Mutating a nanobody against a Roseateles DUF2917 protein

The target is a DUF2917 domain-containing protein from unclassified Roseateles, possibly just one domain of it: MNTASIDAQELALPRRGPVQHLDCEAGAAAELLVLEGRVWLTREGWLDDHFLAAGERWTVAGPARLHVSADGGDAALLALRRRSG

The starting nanobody, numbered sequentially along its chain: EVQLVESGGGLVQPGGSLRLSCAASGVTSRDNAWGWFRQAPGKGREFVATHVYLDGEGRTNYADSVKGRFTISRDNAGNSVYLQMNSLRAEDTAVYYCLFFRRLNPVLGRVKEYWGQGTQVTVSS

Predicted structure:
């Protein structure tokens, strides 16, 4: 008997790498979890910056475009789950 | 398919130590990620530690509340993760959950996220 699993996506953010984009469709939500490093996150059309350390979670309802990059000089790794509905 | 087996929880006095283990079956690569989270009664699930192995290098991260007291580690093959908990406090009382991210496709970033069933740690006089 197997342990239940959840499908997810990981996104590696190279040290001093480019800003990357994550989209969340209308009617959906996205949950981010930082696994390593520190992530600078902004949402297109919004003024707030978010800084996430390892273990921190952040959730957004779509429609949204997120901009993410590694912060603090080291690479970062985040896990992303999307939910429809 | 993967099975996670957690062990090592129990009742311990303040200042004591416990070692938690979580073993994953069916793992053929050491380029995966592990974590420990905990949930105290009436609270949300809280980050404790992660171990991320990538490109021949393992990196660890800790919540500030456990830094210096807890150590996450894994075996060389990447089949098990451990949490050594020293200098335990009443506030460490929680159900501790093992987290495993199995990488399926590194180009597409596809992973499967597995959570253990939890093991109770109780720190009480």

Every structure here, and every gain, loss or lack of change in binding, is a computed estimate rather than a measurement.

1. Binder Glu113, in CDR3, makes a backbone hydrogen bond with target Ile6, rests against it, and forms a salt bridge with target Arg81. Suppose p.Glu113Gln were present: would predicted binding be poorer? Yes, far poorer, with no reliable pose. Glutamine keeps the shape but drops the charge, so the attraction to Arg81 probably matters. The starting design remains the parent, the best so far.

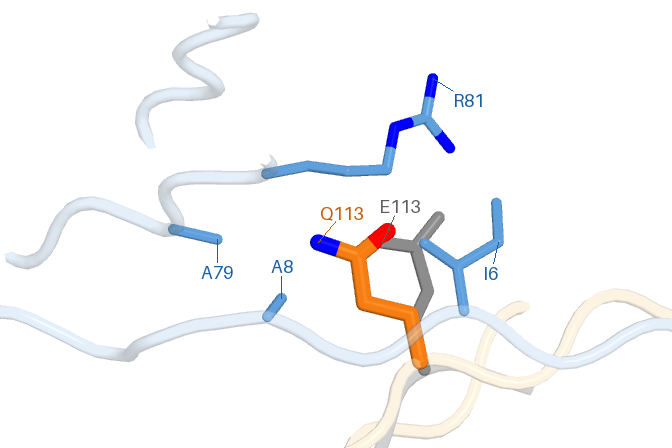
p.Glu113Gln near target Ile6, Ala8, Ala79 and Arg81, with the old side chain gray, the new one orange and target residues blue. The close-ups each come from a single predicted structure, whose polar contacts are dashed; the text goes by what most predictions agree on, which may be fewer bonds.

2. The binder's Arg59, in CDR2, forms a salt bridge with target Glu36, while its Lys112, in CDR3, pairs with target Asp7 and touches Ser5. How would you describe the predicted impact of p.Arg59His with p.Lys112Pro? Strongly negative, leaving no trustworthy complex. Both salt bridges are presumably lost, and proline may distort the backbone beside the target's strand, but the blame cannot be divided. Neither mutation is kept.

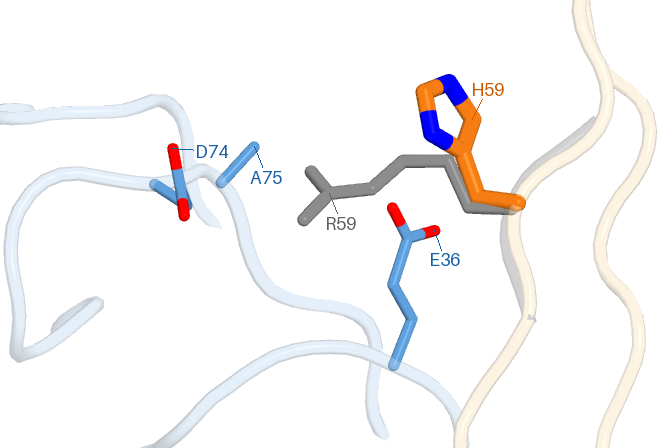
p.Arg59His laid onto the parent's pose, near target Glu36, Asp74 and Ala75.

3. In CDR3, binder Arg110 only grazes target Ala8, and Glu113 holds target Ile6 and Arg81. Are p.Arg110Leu and p.Glu113Lys together expected to hurt or help binding? They hurt badly, and the nanobody cannot be placed with confidence. Lysine would set a positive charge against Arg81, which fits the glutamine result, though the leucine's share is unknown. The parent stands.

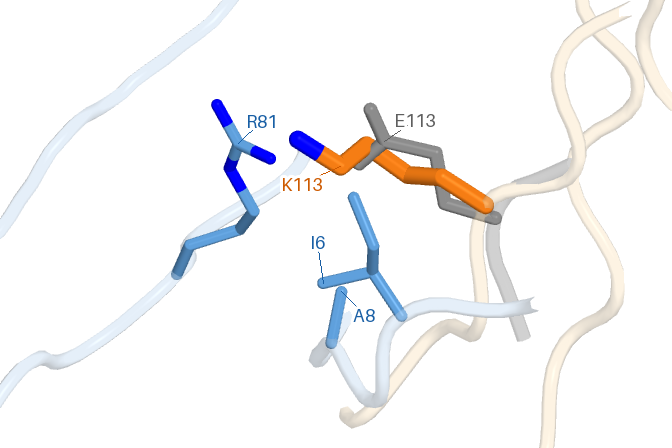
p.Glu113Lys laid onto the parent's pose, near target Ile6, Ala8 and Arg81.

4. Binder Arg103, also in CDR3, lies against target Glu10 and forms a salt bridge with it. If p.Arg103Tyr were present, would modelled binding weaken? Yes, greatly, and no dependable pose emerges. A bulky, neutral ring probably cannot replace a flexible positive side chain beside this carboxylate. Arginine stays.

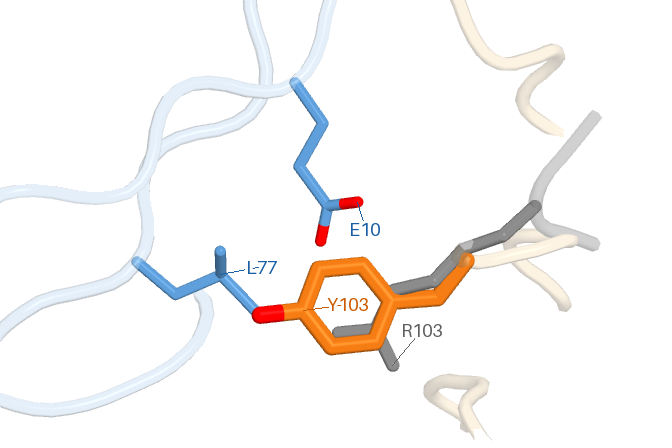
p.Arg103Tyr with target Glu10 and Leu77.

5. Val111 in the binder's CDR3 makes a backbone hydrogen bond with target Ala8 and contacts Ala8, Gln9 and Glu10. What is the predicted impact of p.Val111Met? Positive. Methionine keeps the backbone bond and trades the Gln9 contact for target Ala79. Binder Glu113 now also leans on target Arg81, while binder Arg103 keeps only its salt bridge to Glu10. The longer, flexible side chain likely fills hydrophobic space beyond valine's reach. This design becomes the parent.

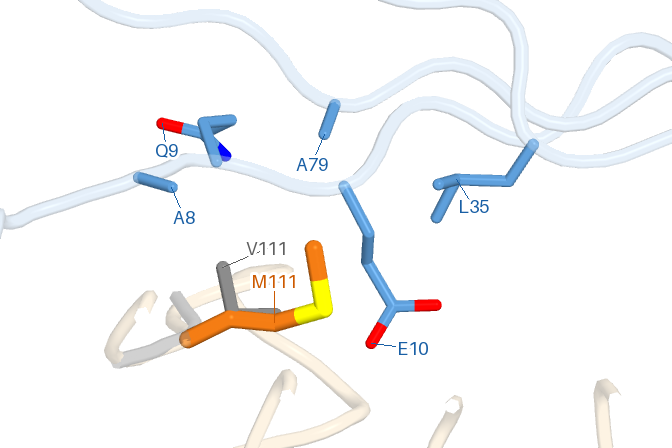
p.Val111Met among target Ala8, Gln9, Glu10, Leu35 and Ala79.

6. Binder Phe101, in CDR3, sits against target Leu33, Leu35 and Ala79. Does p.Phe101Asp hurt or help predicted binding? It hurts severely, with no convincing bound arrangement. Aspartate probably both leaves a gap and forces a charge onto a hydrophobic patch. The parent keeps its phenylalanine.

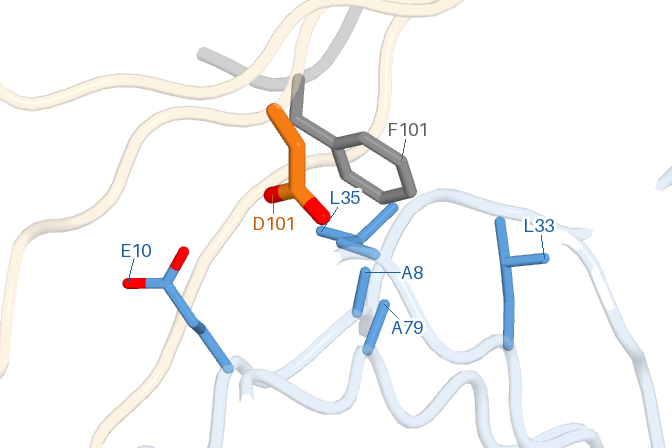
p.Phe101Asp with target Ala8, Glu10, Leu33, Leu35 and Ala79.

7. Gly109 in the binder's CDR3 makes a backbone hydrogen bond with target Glu10. Suppose p.Gly109Leu were present: would we expect a poorer binder? Yes, a poorer one. Leucine keeps that bond and adds contact with Glu10, but hydrogen bonds from binder Val2 to target Thr3 and from binder Leu108 to target Gln9 disappear, as does Glu113's packing against Arg81. Glycine may allow a backbone shape that leucine strains. The mutation is dropped.

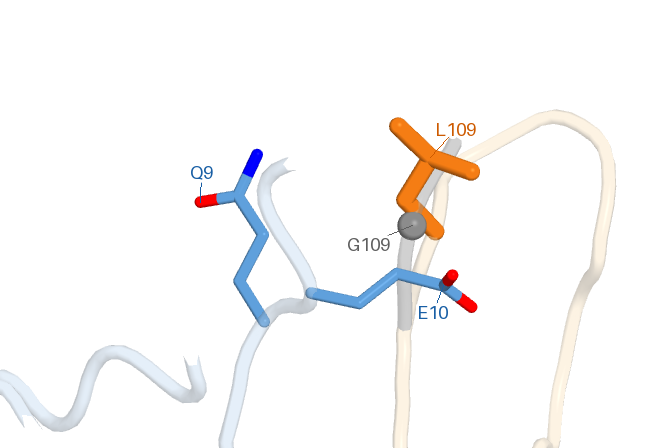
p.Gly109Leu beside target Gln9 and Glu10.

8. Binder Arg102, in CDR3, has no lasting contact with the target. How would you describe the computed impact of p.Arg102Asn? Positive. Asparagine makes no lasting contact either, but binder Leu54, in CDR2, now settles against target Glu36, Ala75 and Leu77. The benefit looks indirect, perhaps a shift in how the loops sit, and the contacts do not reveal its cause. This is the new parent.

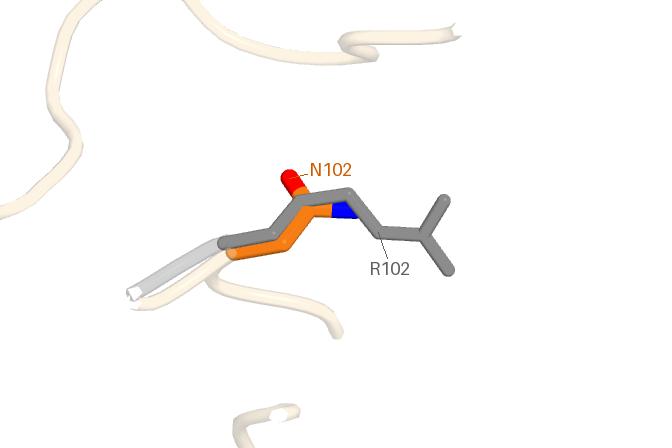
p.Arg102Asn, with no target residue close enough to draw.

9. Binder Tyr114, at the end of CDR3, rests on target Ser5. Is p.Tyr114Arg predicted to hurt or help? It hurts greatly, and the complex loses any reliable pose. So modest a contact hardly explains this, although the ring may both cover the target's N-terminal segment and support CDR3. Tyrosine is retained.

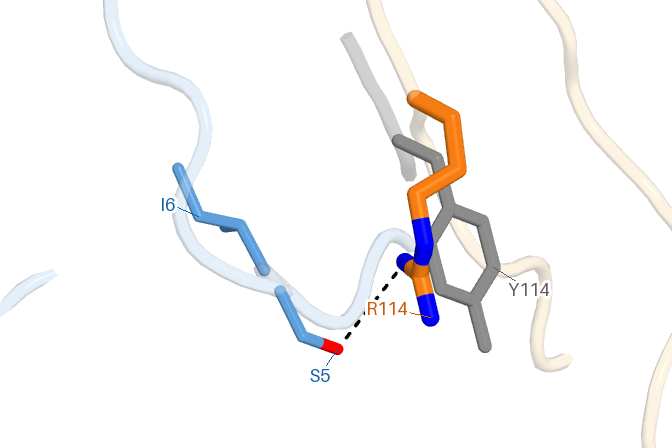
p.Tyr114Arg next to target Ser5 and Ile6.

10. Binder Ala33, in CDR1, brushes target Leu35, and binder Val107, in CDR3, makes no steady contact. With p.Ala33Pro and p.Val107Pro present, would predicted binding suffer? No, it improves. Pro33 sits firmly against Leu35 and Pro107 stays clear of the target, while binder Phe101 loses contact with target Leu33. Better hydrophobic packing or stiffer loops could be responsible, but neither proline is tested alone. Both pass into the new parent.

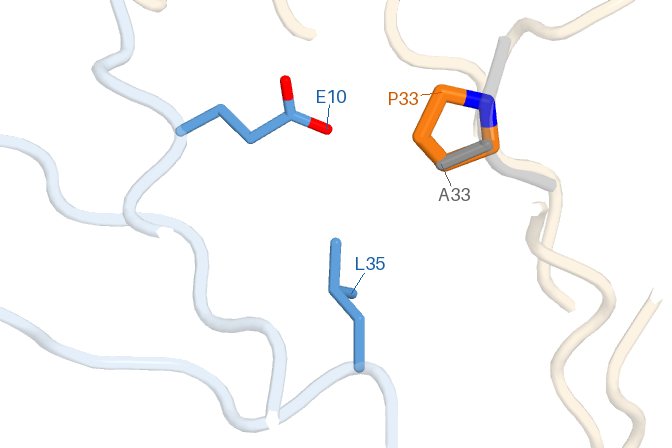
p.Ala33Pro with target Glu10 and Leu35.

11. Binder Ser29, in CDR1, has no steady target contact, and binder Arg103 pairs with target Glu10. What impact would you expect from p.Ser29Tyr with p.Arg103Lys? Negligible, most likely. Tyr29 finds no partner, Lys103 preserves the salt bridge, and binder Gln3 gains a hydrogen bond to the backbone of target Met1. Given the tyrosine result at 103, positive charge seems to be what that position needs. The parent is unchanged.

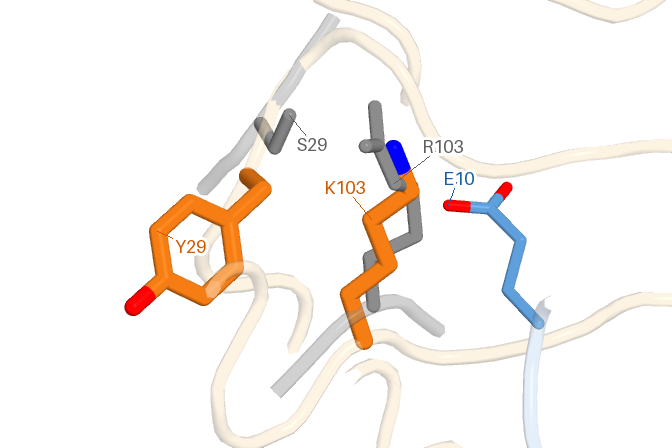
p.Arg103Lys and p.Ser29Tyr, shown with target Glu10.

12. Does p.Ser29Tyr alone, replacing that non-contacting binder serine, hurt or help predicted binding? Neither. The ring still makes no steady contact, so it probably lies outside the interface. It is not carried forward.

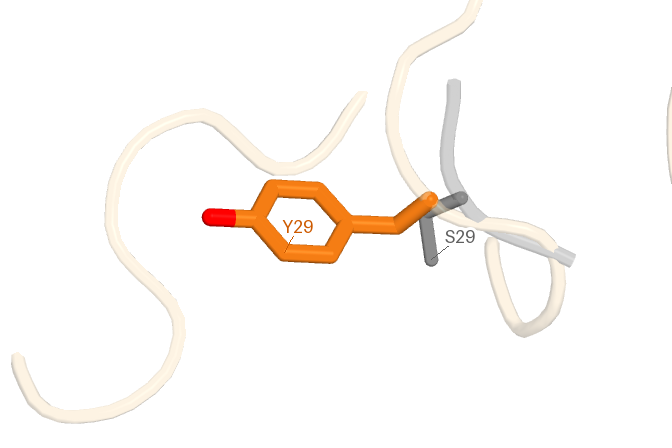
p.Ser29Tyr, with no target residue within drawing range.

13. Binder Tyr53, in CDR2, only skims target Leu77, while binder Arg103 bridges to target Glu10. Suppose p.Tyr53Ile and p.Arg103Lys were present: would computed binding be poorer? No, about as good as before. Ile53 has no steady contact, and lysine again keeps the salt bridge. Binder Thr50 gains contact with target Leu35 and binder Leu54 loses target Ala76, small shifts that may offset each other. Neither mutation is adopted.

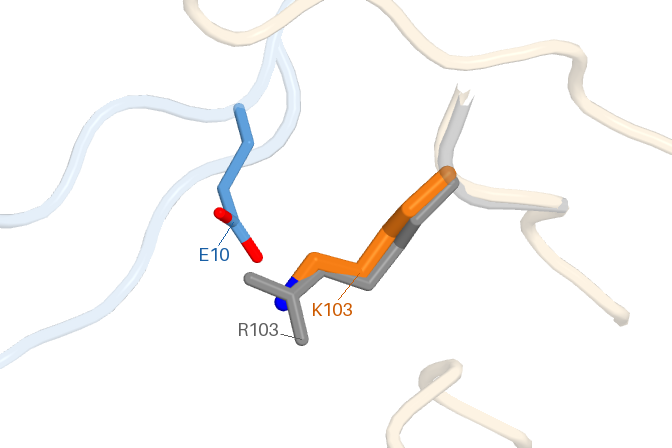
p.Arg103Lys with target Glu10.

14. How would you describe the predicted impact of p.Tyr53Ile by itself, removing the ring that skims target Leu77? Negligible. Isoleucine does not engage the target, and neighboring binder Leu54 slips off target Ala75 and Ala76. These peripheral contacts apparently contribute little. The parent stays.

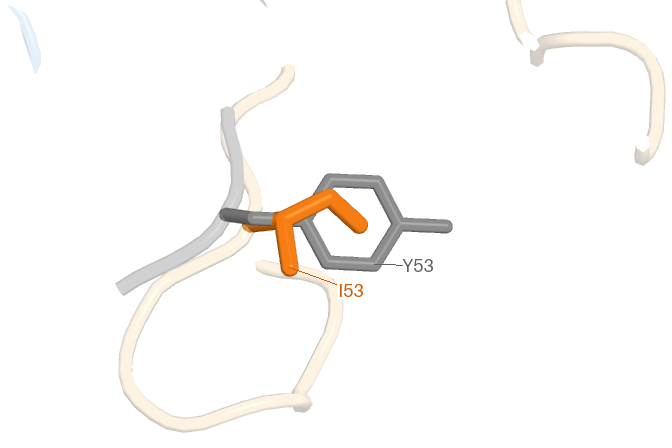
p.Tyr53Ile, with no target residue near enough to show.

15. Binder Asp55, in CDR2, lightly touches target Ala75, and binder Ser29 has no steady partner. Are p.Ser29Tyr and p.Asp55Asn together expected to hurt or help? Neither. Asn55 keeps the same faint contact and Tyr29 adds none, suggesting that both positions are marginal to binding. Both mutations are set aside.

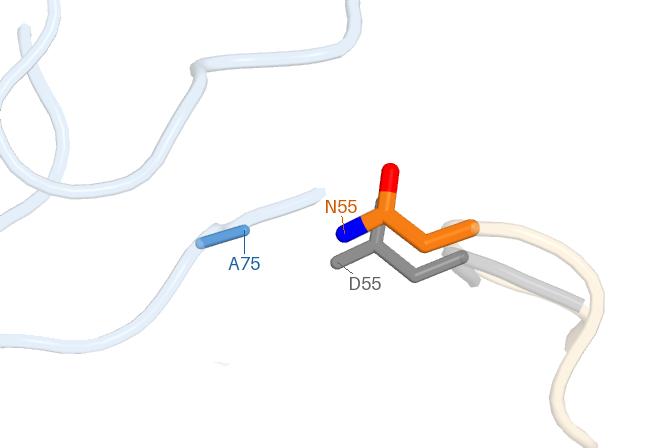
p.Asp55Asn beside target Ala75.

16. If p.Asp55Asn alone altered that light touch on target Ala75, would predicted binding be poorer? No, much the same. Asparagine still just grazes Ala75. Unlike binder Glu113, this acid has no salt bridge with the target to lose, which probably explains why its amide is tolerated. The parent is kept.

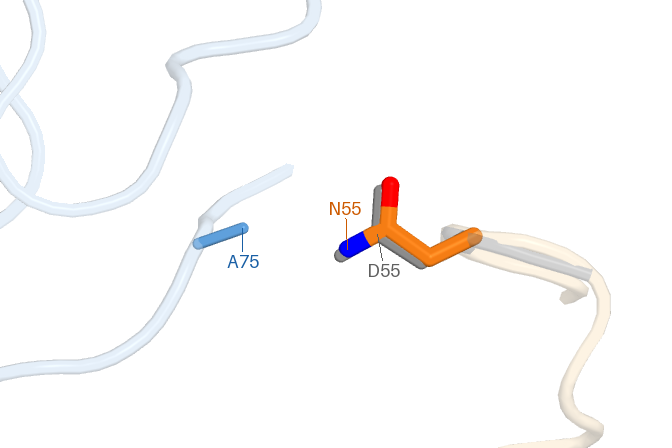
p.Asp55Asn on its own, with target Ala75.

The best design overall is design 10, which carries p.Ala33Pro, p.Arg102Asn, p.Val107Pro and p.Val111Met. It is predicted to bind far better than the starting nanobody, with a confidently modelled interface.

Its sequence: EVQLVESGGGLVQPGGSLRLSCAASGVTSRDNPWGWFRQAPGKGREFVATHVYLDGEGRTNYADSVKGRFTISRDNAGNSVYLQMNSLRAEDTAVYYCLFFNRLNPPLGRMKEYWGQGTQVTVSS

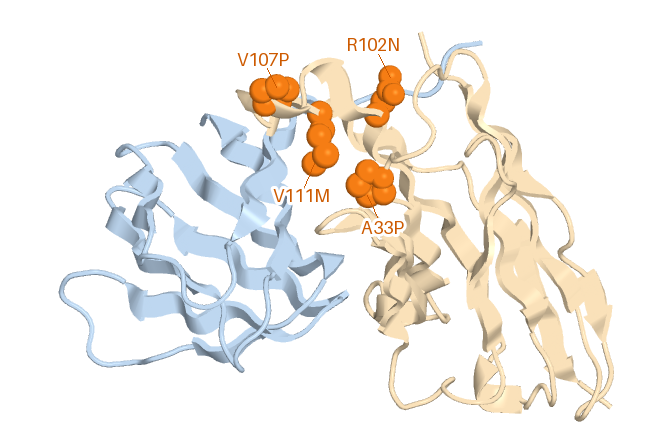
The final complex, with the target pale blue, the binder pale orange and the side chains that differ from the start as orange spheres.

So what does this target want? The predictions favor a CDR3 that runs alongside the target's strand from Ile6 to Glu10, held by backbone hydrogen bonds from binder positions 108, 109, 111 and 113. They also favor matched charges: glutamate at binder 113 for target Arg81, and arginine or lysine at binder 103 for target Glu10. Binder Arg59 and Lys112, facing target Glu36 and Asp7, look worth keeping too, though they are only ever changed together.

Over the target's hydrophobic patch of Ala8, Leu35 and Ala79, the models favor phenylalanine at binder 101, with methionine rather than valine at 111. They prefer Gly109 and Tyr114 to the replacements tried, and reward Asn102 and the Pro33 and Pro107 pair, possibly through loop shape. Binder positions 29, 53 and 55 tolerate their tested mutations without gain. What the predictions warn against is removing the charges that form salt bridges, putting a charge on the hydrophobic patch or in place of Tyr114, and adding bulk at 109.